# Side-chain mutations in a minibinder against a phage tail fiber protein

A binder at this site must satisfy two kinds of chemistry at once. An exposed β-strand presents backbone groups that need hydrogen-bonding partners, while the neighboring surface mixes nonpolar patches with charged side chains. The target is a phage tail fiber protein from Elioraea sp., possibly a single domain of it, and the binder is a 64-residue miniprotein. All structures and binding effects described here are computed, not measured.

Target sequence: MASNLTTAGATFAMAALAGTYWLGLGTGQNPAGLVGEASTSGTGYARVPVIVTPSGPVGTNDSAATFTGFTVTQGAFTHGGLFTAQTGGECRWVGSLNAAVNIQAGVPITIQPGDLDVEVEVTA

Starting binder sequence: MSEKTKKIYEKIADILTKAFIKYGASRKLNPNIDMSAKAFTIKLDTDKLSDKTIKELNELMAEA

A model of the two together, with the target as the first chain:
């Protein structure tokens, strides 16, 4: 017999996690978070704000998250991380992107509303 | 929001952050779905959490 959260508990959990985060792009993940994050010095890359809005046990981005201003091509990035700050901070979510993104000078990257989901899942 | 409630939320978020980093799984999309519609999906199955962690979360939620 195992204890678990109820659906109301999972909803409460997401409400505690919801808020403003900063999306970063990397090449991997480990227990500390995002690995191989794109270089910021003189490149035009910076983490971008994402608001994680709760709907029950699911958090999603209600507005677009857009990387603009790249001046240096850095190639393909396979992982995303949501951080508590634009620089430093704590990585609260990390995982593989459904498709790799390319950082190319002069080419923006946009994550559309609803494309970013995090969930506290209670199974029966 | 009171300072007490805010601190409780922070403790819950800290526990869940560690759980998401350790146990979170990126959901693979159906190959028939437009990949541009979902960029980043992570689920935490709460069955992965220890009984101690669940108890701690439930106690914090009750205090809030």
């Amino acid at each position: 017999m195992a204890s678990n959260l109820t659906t109301a508990g999972a909803t409460f959990a997401m409400a505690a996690l919801a808020g403003t985060y900063w999306l970063g792009l990397g090449t991997g993940q480990n227990p500390a978070g995002l690995v191989g994050e794109a270089s910021t010095s003189g490149t035009g890359y910076a983490r971008v704000p994402v608001i994680v809005t709760p709907s029950g046990p699911v958090g999603t981005n209600d507005s677009a998250a857009t990387f603009t201003g790249f001046t240096v091509t850095q190639g393909a990035f396979t992982h995303g991380g949501l951080f508590t700050a634009q620089t430093g901070g704590e990585c609260r979510w990390v995982g593989s992107l459904n498709a790799a993104v390319n950082i190319q000078a002069g080419v923006p990257i946009t994550i559309q509303p609803g494309d970013l989901d995090v969930e506290v899942e209670v199974t029966a | 929001m009171s300072e007490k409630t805010k601190k409780i939320y922070e403790k819950i978020a800290d526990i869940l952050t560690k759980a998401f980093i350790k146990y979170g799984a990126s959901r693979k999309l159906n190959p028939n779905i437009d990949m541009s519609a979902k960029a980043f999906t992570i689920k935490l199955d709460t069955d992965k959490l220890s009984d101690k962690t669940i108890k701690e979360l439930n106690e914090l939620m009750a205090e809030a």

In the starting model, the binder's strand pairs with the target backbone from D115 to E121. Its first helix covers target F12, A16, L17 and W93, and its second lies against the target's N-terminal region. Mutations always refer to the binder, and each mutant is made from, and compared with, the best design so far.

## L44F

L44F is strongly disfavored by the calculation. The original leucine sits in the binder's strand, where its backbone hydrogen-bonds to target E119 and E121. The mutant has no reliable binding pose, so it is only an inference that the larger ring disrupts this pairing.

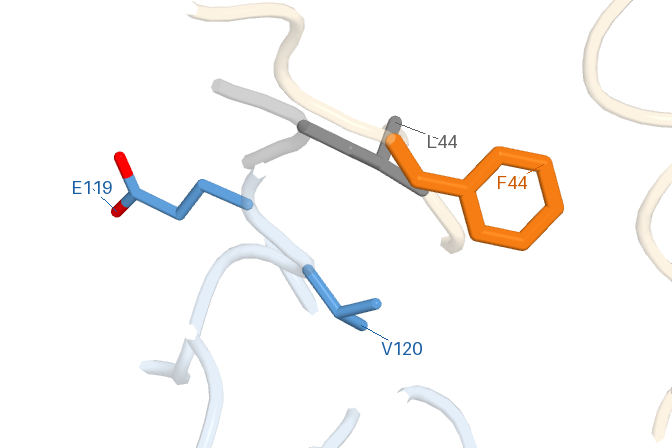
L44F beside target E119 and V120, with the old side chain in gray, the new one in orange and target residues in blue. Only one of the repeated predictions is pictured each time, with dashes for its possible hydrogen bonds; only those that persist from model to model count as bonds in the text.

## I42K

Predicted affinity is far lower with I42K. This strand isoleucine rests against target W93 and V94 while pairing with the backbone of D117 and E119. No convincing complex emerges with lysine, plausibly because burying a charge against nonpolar residues is costly.

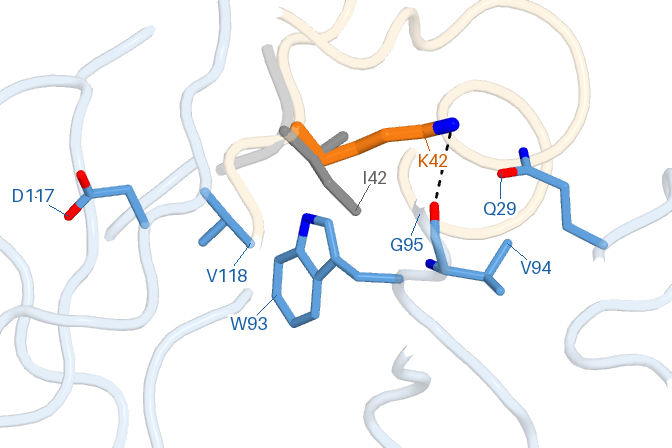
I42K with target Q29, W93, V94, G95, D117 and V118.

## I21F

I21F is predicted to destabilize the complex severely. From the first helix, isoleucine fits among target P31, C91, W93 and V94. The mutant cannot be placed with confidence; a rigid aromatic ring may be too bulky here.

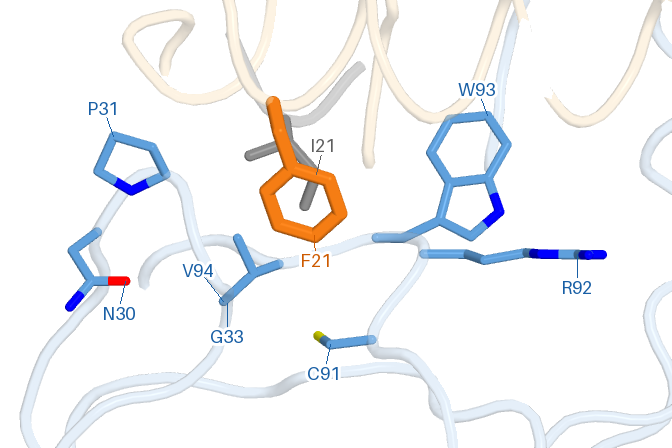
I21F with target N30, P31, G33, C91, R92, W93 and V94.

## A39T, T41D and T46R

Together, A39T, T41D and T46R are expected to reduce affinity greatly. Binder A39 and T46 flank the strand, hydrogen-bonding to target N98 and D115 at one end and N4 and E121 at the other. Binder T41 only grazes target D117, which an aspartate might repel. The pose is uncertain, and no single mutation can be blamed.

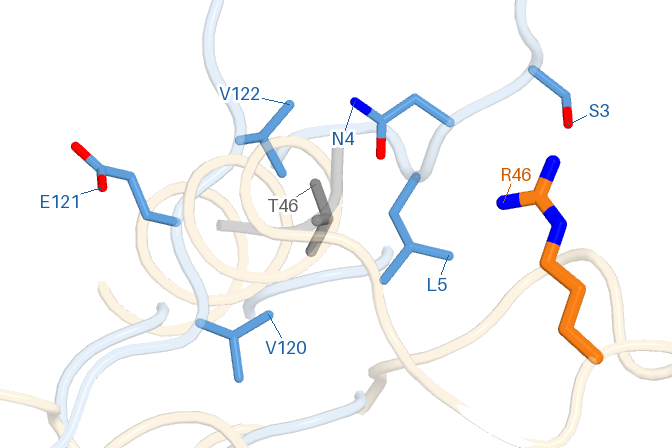
T46R, laid onto the earlier design's pose, with target S3, N4, L5, V120, E121 and V122.

## I42V

The calculation favors I42V, which becomes the best design so far. Valine gives up contact with target V94 but keeps W93 and the backbone pairing. New contacts form between binder S26, A39 and K43 and target G95, D115 and E121, respectively. A smaller side chain that remains nonpolar and β-branched may let the strand settle more closely.

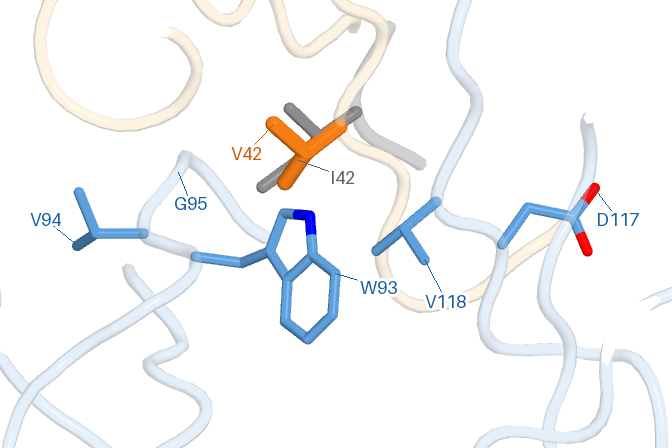
I42V with target W93, V94, G95, D117 and V118.

## S26N and A39G

Combining the loop mutations S26N and A39G lowers predicted affinity. Asparagine retains the serine's contacts with target G95 and S96 and hydrogen-bonds to the S96 backbone. Glycine, however, loses the alanine's packing against target I111 and D115 and its backbone bond to D115. Neighboring binder K38 also loses hydrogen bonds to target N98 and G114.

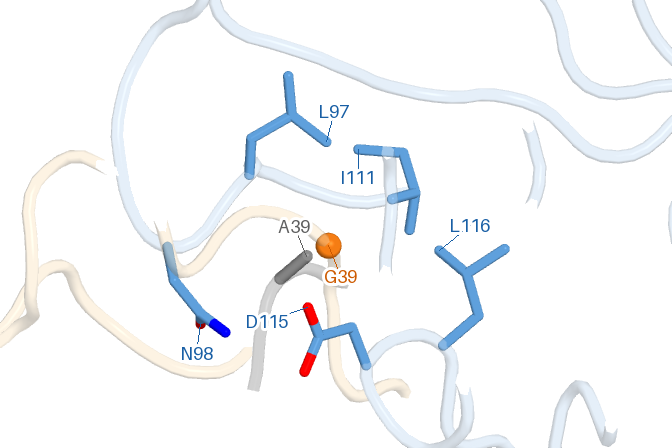
A39G with target L97, N98, I111, D115 and L116.

## A39G

A39G alone is disfavored by the calculation. The same contacts of binder residues 38 and 39 disappear, so the glycine suffices for these losses. In this background, the alanine methyl group probably both touches target I111 and restrains the loop leading into the strand.

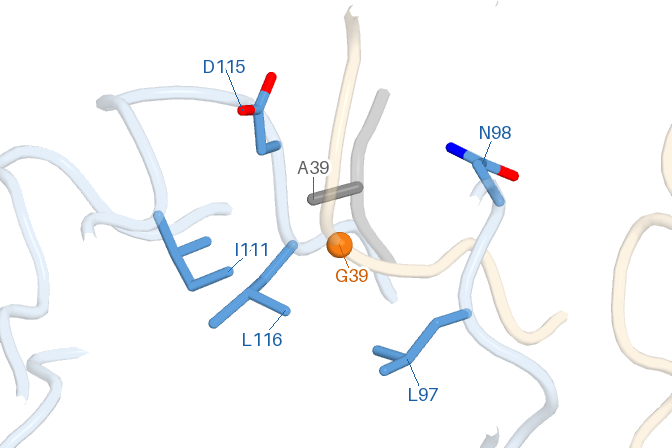
A39G with target L97, N98, I111, D115 and L116.

## A37G

With A37G, predicted affinity is lower. This loop alanine scarcely reaches target N98 and D115, and glycine only brushes D115. Binder A39 and F40 lose packing against target D115 and L23, respectively. Direct contacts explain little; added loop flexibility may be the cost.

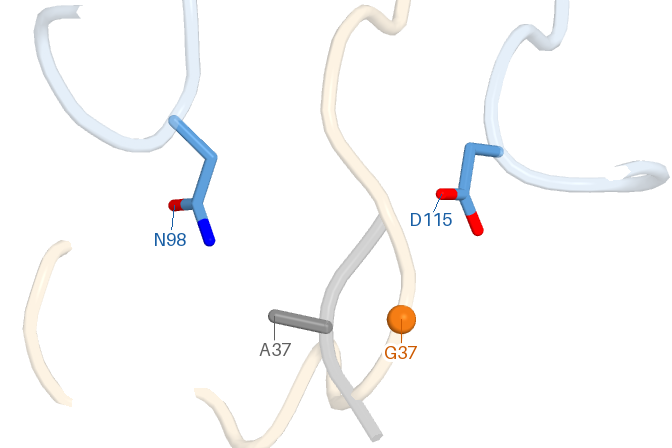
A37G with target N98 and D115.

## S26N, D45P and I54V

The combination of S26N, D45P and I54V is predicted to destabilize the complex. Asparagine gains hydrogen bonds to target S96. Proline removes a negative charge from the strand near target E121, which now forms a salt bridge with binder K43. Valine, in the second helix, no longer reaches target L5. These mixed changes single out no cause.

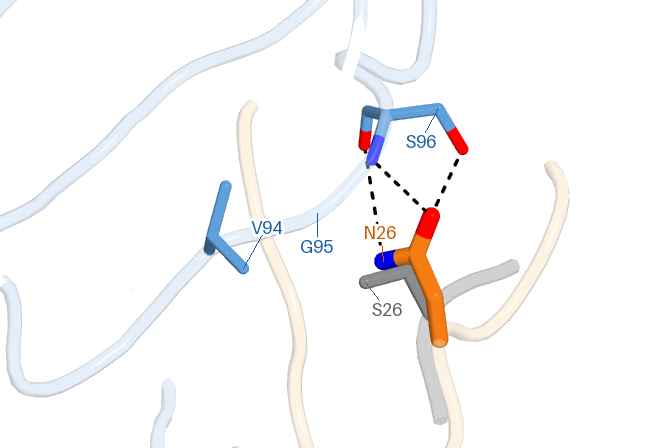
S26N with target V94, G95 and S96.

## S26N

On its own, S26N is expected to reduce affinity sharply. Asparagine hydrogen-bonds to the backbone of target S96 but loses contact with G95, and binder L29 loses its backbone bond to target N98. The longer side chain may displace the loop, although these modest changes hardly account for so large an effect.

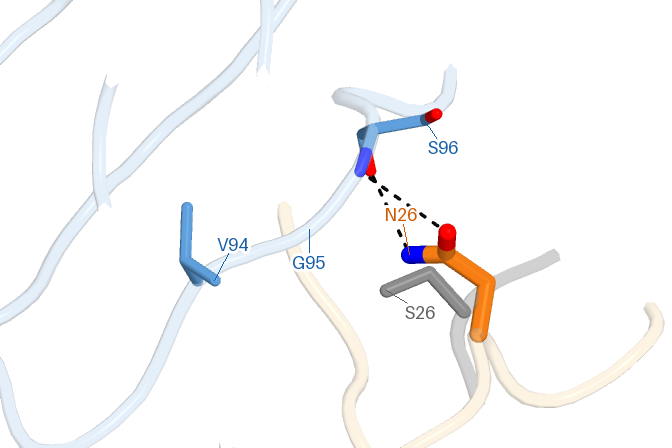
S26N with target V94, G95 and S96.

## I21F with valine at position 42

In this background, I21F is heavily disfavored by the calculation. A pose is now available: the ring keeps the isoleucine's partners and adds target G33. Along the same helix, however, binder T17 loses target E90 and binder F20 loses target L17. The extra bulk seems to push the helix out of position.

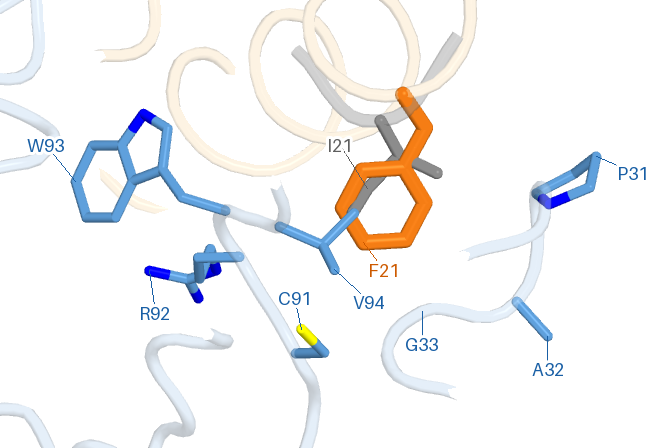
I21F with target P31, A32, G33, C91, R92, W93 and V94.

## S26N and D47S

Predicted affinity falls when S26N is paired with D47S. Asparagine again trades contact with target G95 for hydrogen bonds to S96. In the loop after the strand, serine loses the aspartate's hydrogen bonds to target N4 and T123. The penalty is milder than for S26N alone, which the contacts do not explain.

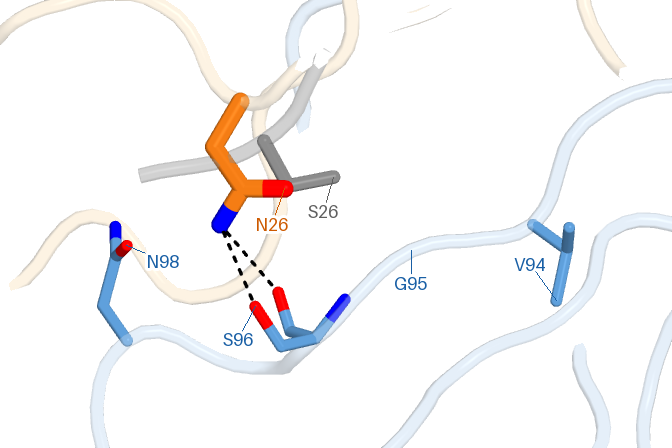
S26N with target V94, G95, S96 and N98.

## A39G and I54V

A39G with I54V is predicted to destabilize the complex substantially. Glycine again loses target I111 and D115, while valine withdraws from target L5. The result is poorer than for A39G alone, suggesting that in this background losses at opposite ends of the interface compound.

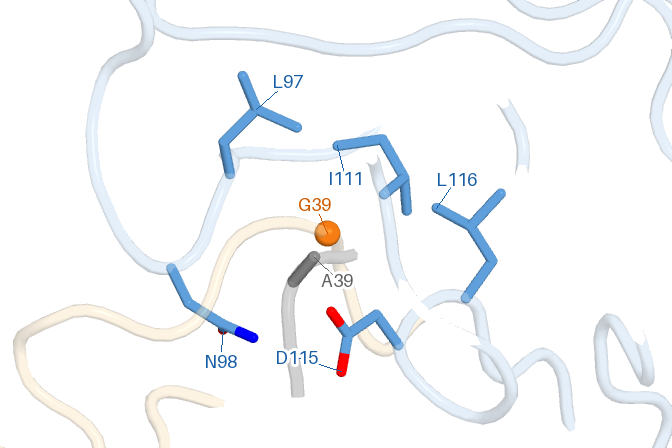
A39G with target L97, N98, I111, D115 and L116.

## K38R, A39V and L57H

Predicted affinity drops steeply with K38R, A39V and L57H. Before mutation, binder K38 forms a salt bridge with target D117, binder A39 touches target I111, and binder L57 contacts target L5 from the second helix. No trustworthy pose remains. Crowding in the loop or a polar histidine against the target leucine could each be responsible.

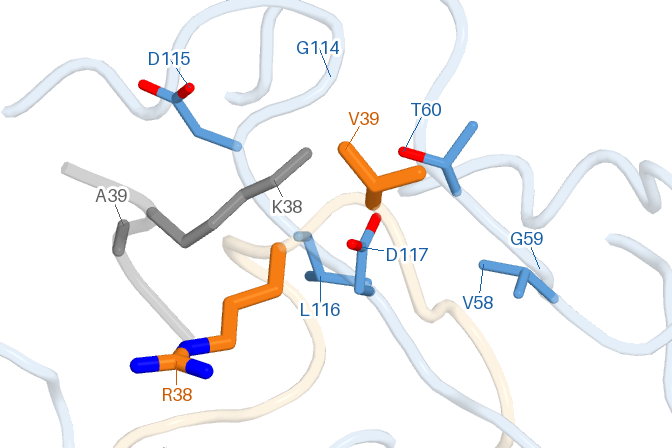
A39V and K38R, laid onto the earlier design's pose, with target V58, G59, T60, G114, D115, L116 and D117.

## L16M, L29P and D45P

Together, L16M, L29P and D45P are expected to enhance affinity, and this mutant becomes the best design so far. In the first helix, methionine keeps target A13 and L17 and extends to V120. P29 still touches target N98, though without the leucine's backbone hydrogen bond, and P45 removes the like charge near target E121. Longer nonpolar reach, a stiffer backbone and relieved repulsion may all contribute, but none is tested alone.

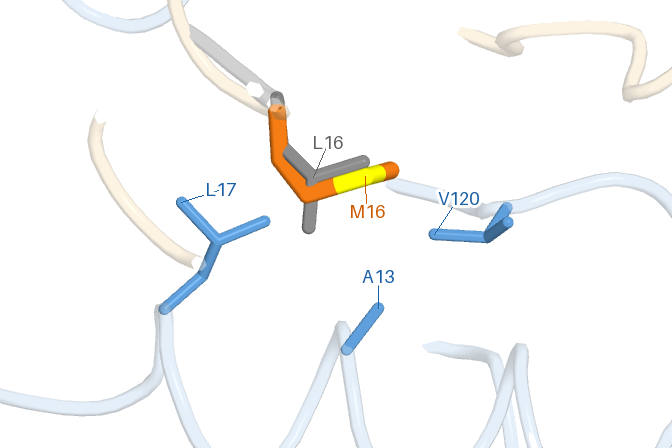
L16M with target A13, L17 and V120.

## F20M, R27F and A64W

The calculation strongly disfavors F20M, R27F and A64W in combination. Binder F20 spans target L17, W93, E119 and V120, whereas binder R27 only skirts target S96 to N98 and terminal A64 touches target F12. Losing the central aromatic ring is a plausible cause, but without a dependable pose or single mutants this remains conjecture.

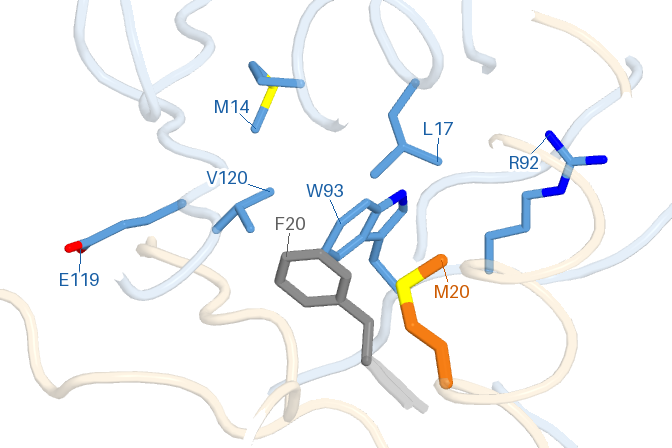
F20M with target M14, L17, R92, W93, E119 and V120.

## T17A and I54V

Predicted affinity is higher with T17A and I54V, and both are carried forward. Alanine still packs against target R92, giving up the threonine's hydrogen bond to it and the contact with E90. Binder A13 now reaches target L17, suggesting that the small, helix-favoring residue lets the first helix sit closer. Valine keeps target S3 and N4, and isoleucine had already lost L5 in this background. The credit cannot be divided.

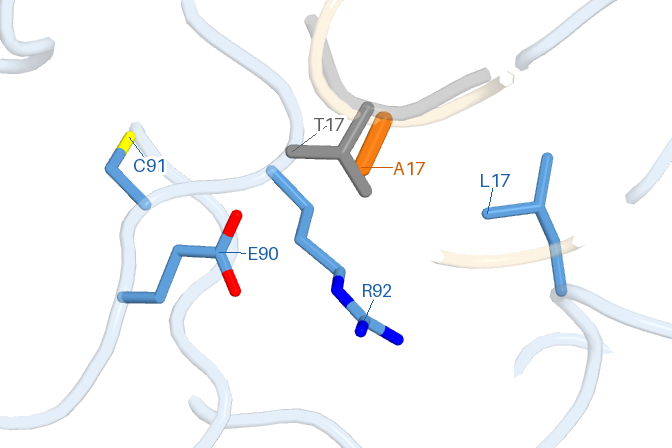
T17A with target L17, E90, C91 and R92.

## S26N, A39G and D47S

With S26N, A39G and D47S, predicted affinity is essentially unchanged, and the mutations are not kept. Asparagine adds a hydrogen bond to target S96, glycine loses target I111 and D115, and serine retains a backbone bond to target T123. The contacts do not reveal why mutations disfavored earlier are tolerated here; their cost evidently depends on the surrounding sequence.

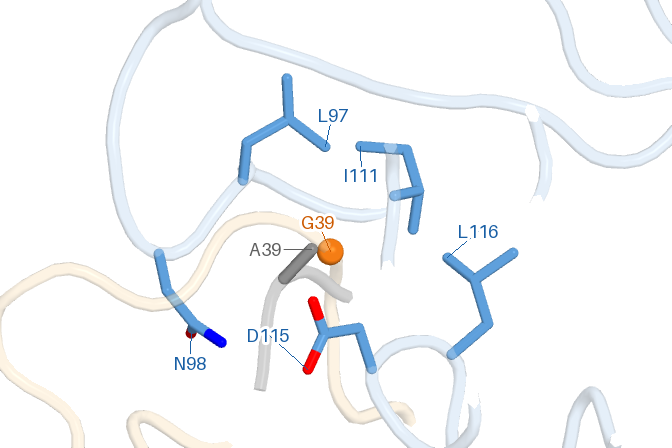
A39G with target L97, N98, I111, D115 and L116.

## The resulting design

The best design overall carries L16M, T17A, L29P, I42V, D45P and I54V. Its predicted affinity is far higher than that of the starting binder, and its interface is modelled with confidence.

Final binder sequence: MSEKTKKIYEKIADIMAKAFIKYGASRKPNPNIDMSAKAFTVKLPTDKLSDKTVKELNELMAEA

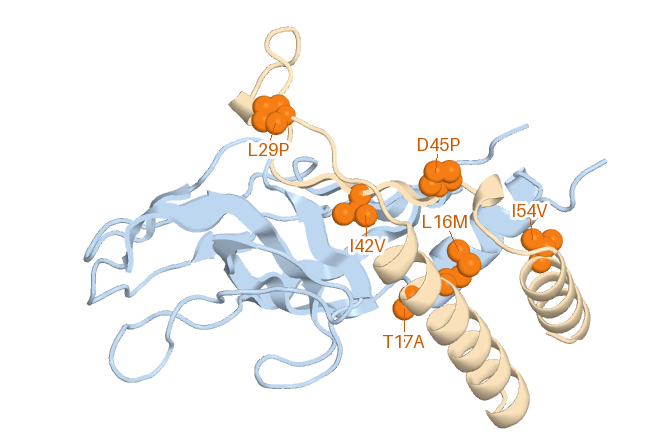
The whole final complex, with the target in pale blue, the binder in pale orange and side chains that differ from the start as orange spheres.

## What the target asks of a binder

The predictions favor a binder strand paired with the target backbone from D115 to E121. Binder F40 packs among target L82, V94, L97 and L116, position 42 suits a small, branched nonpolar residue against target W93, and position 44 prefers leucine to phenylalanine. Lysines at 38 and 43 complement target D117 and E121.

On the first helix, the favored design places methionine at 16, alanine at 17, phenylalanine at 20 and isoleucine at 21, covering the surface around target L17, W93 and V120. Binder Y9, I12 and M61 cover target F12, though they are not varied. In the loops, serine at 26 and alanines at 37 and 39 are the safer choices, and prolines at 29 and 45 are accommodated.

The calculations argue against aromatic bulk at 21 or 44, a positive charge at 42 and, depending on background, asparagine at 26 or glycine just before the strand. An added contact or hydrogen bond appears to be of little value when it comes at the expense of neighboring packing.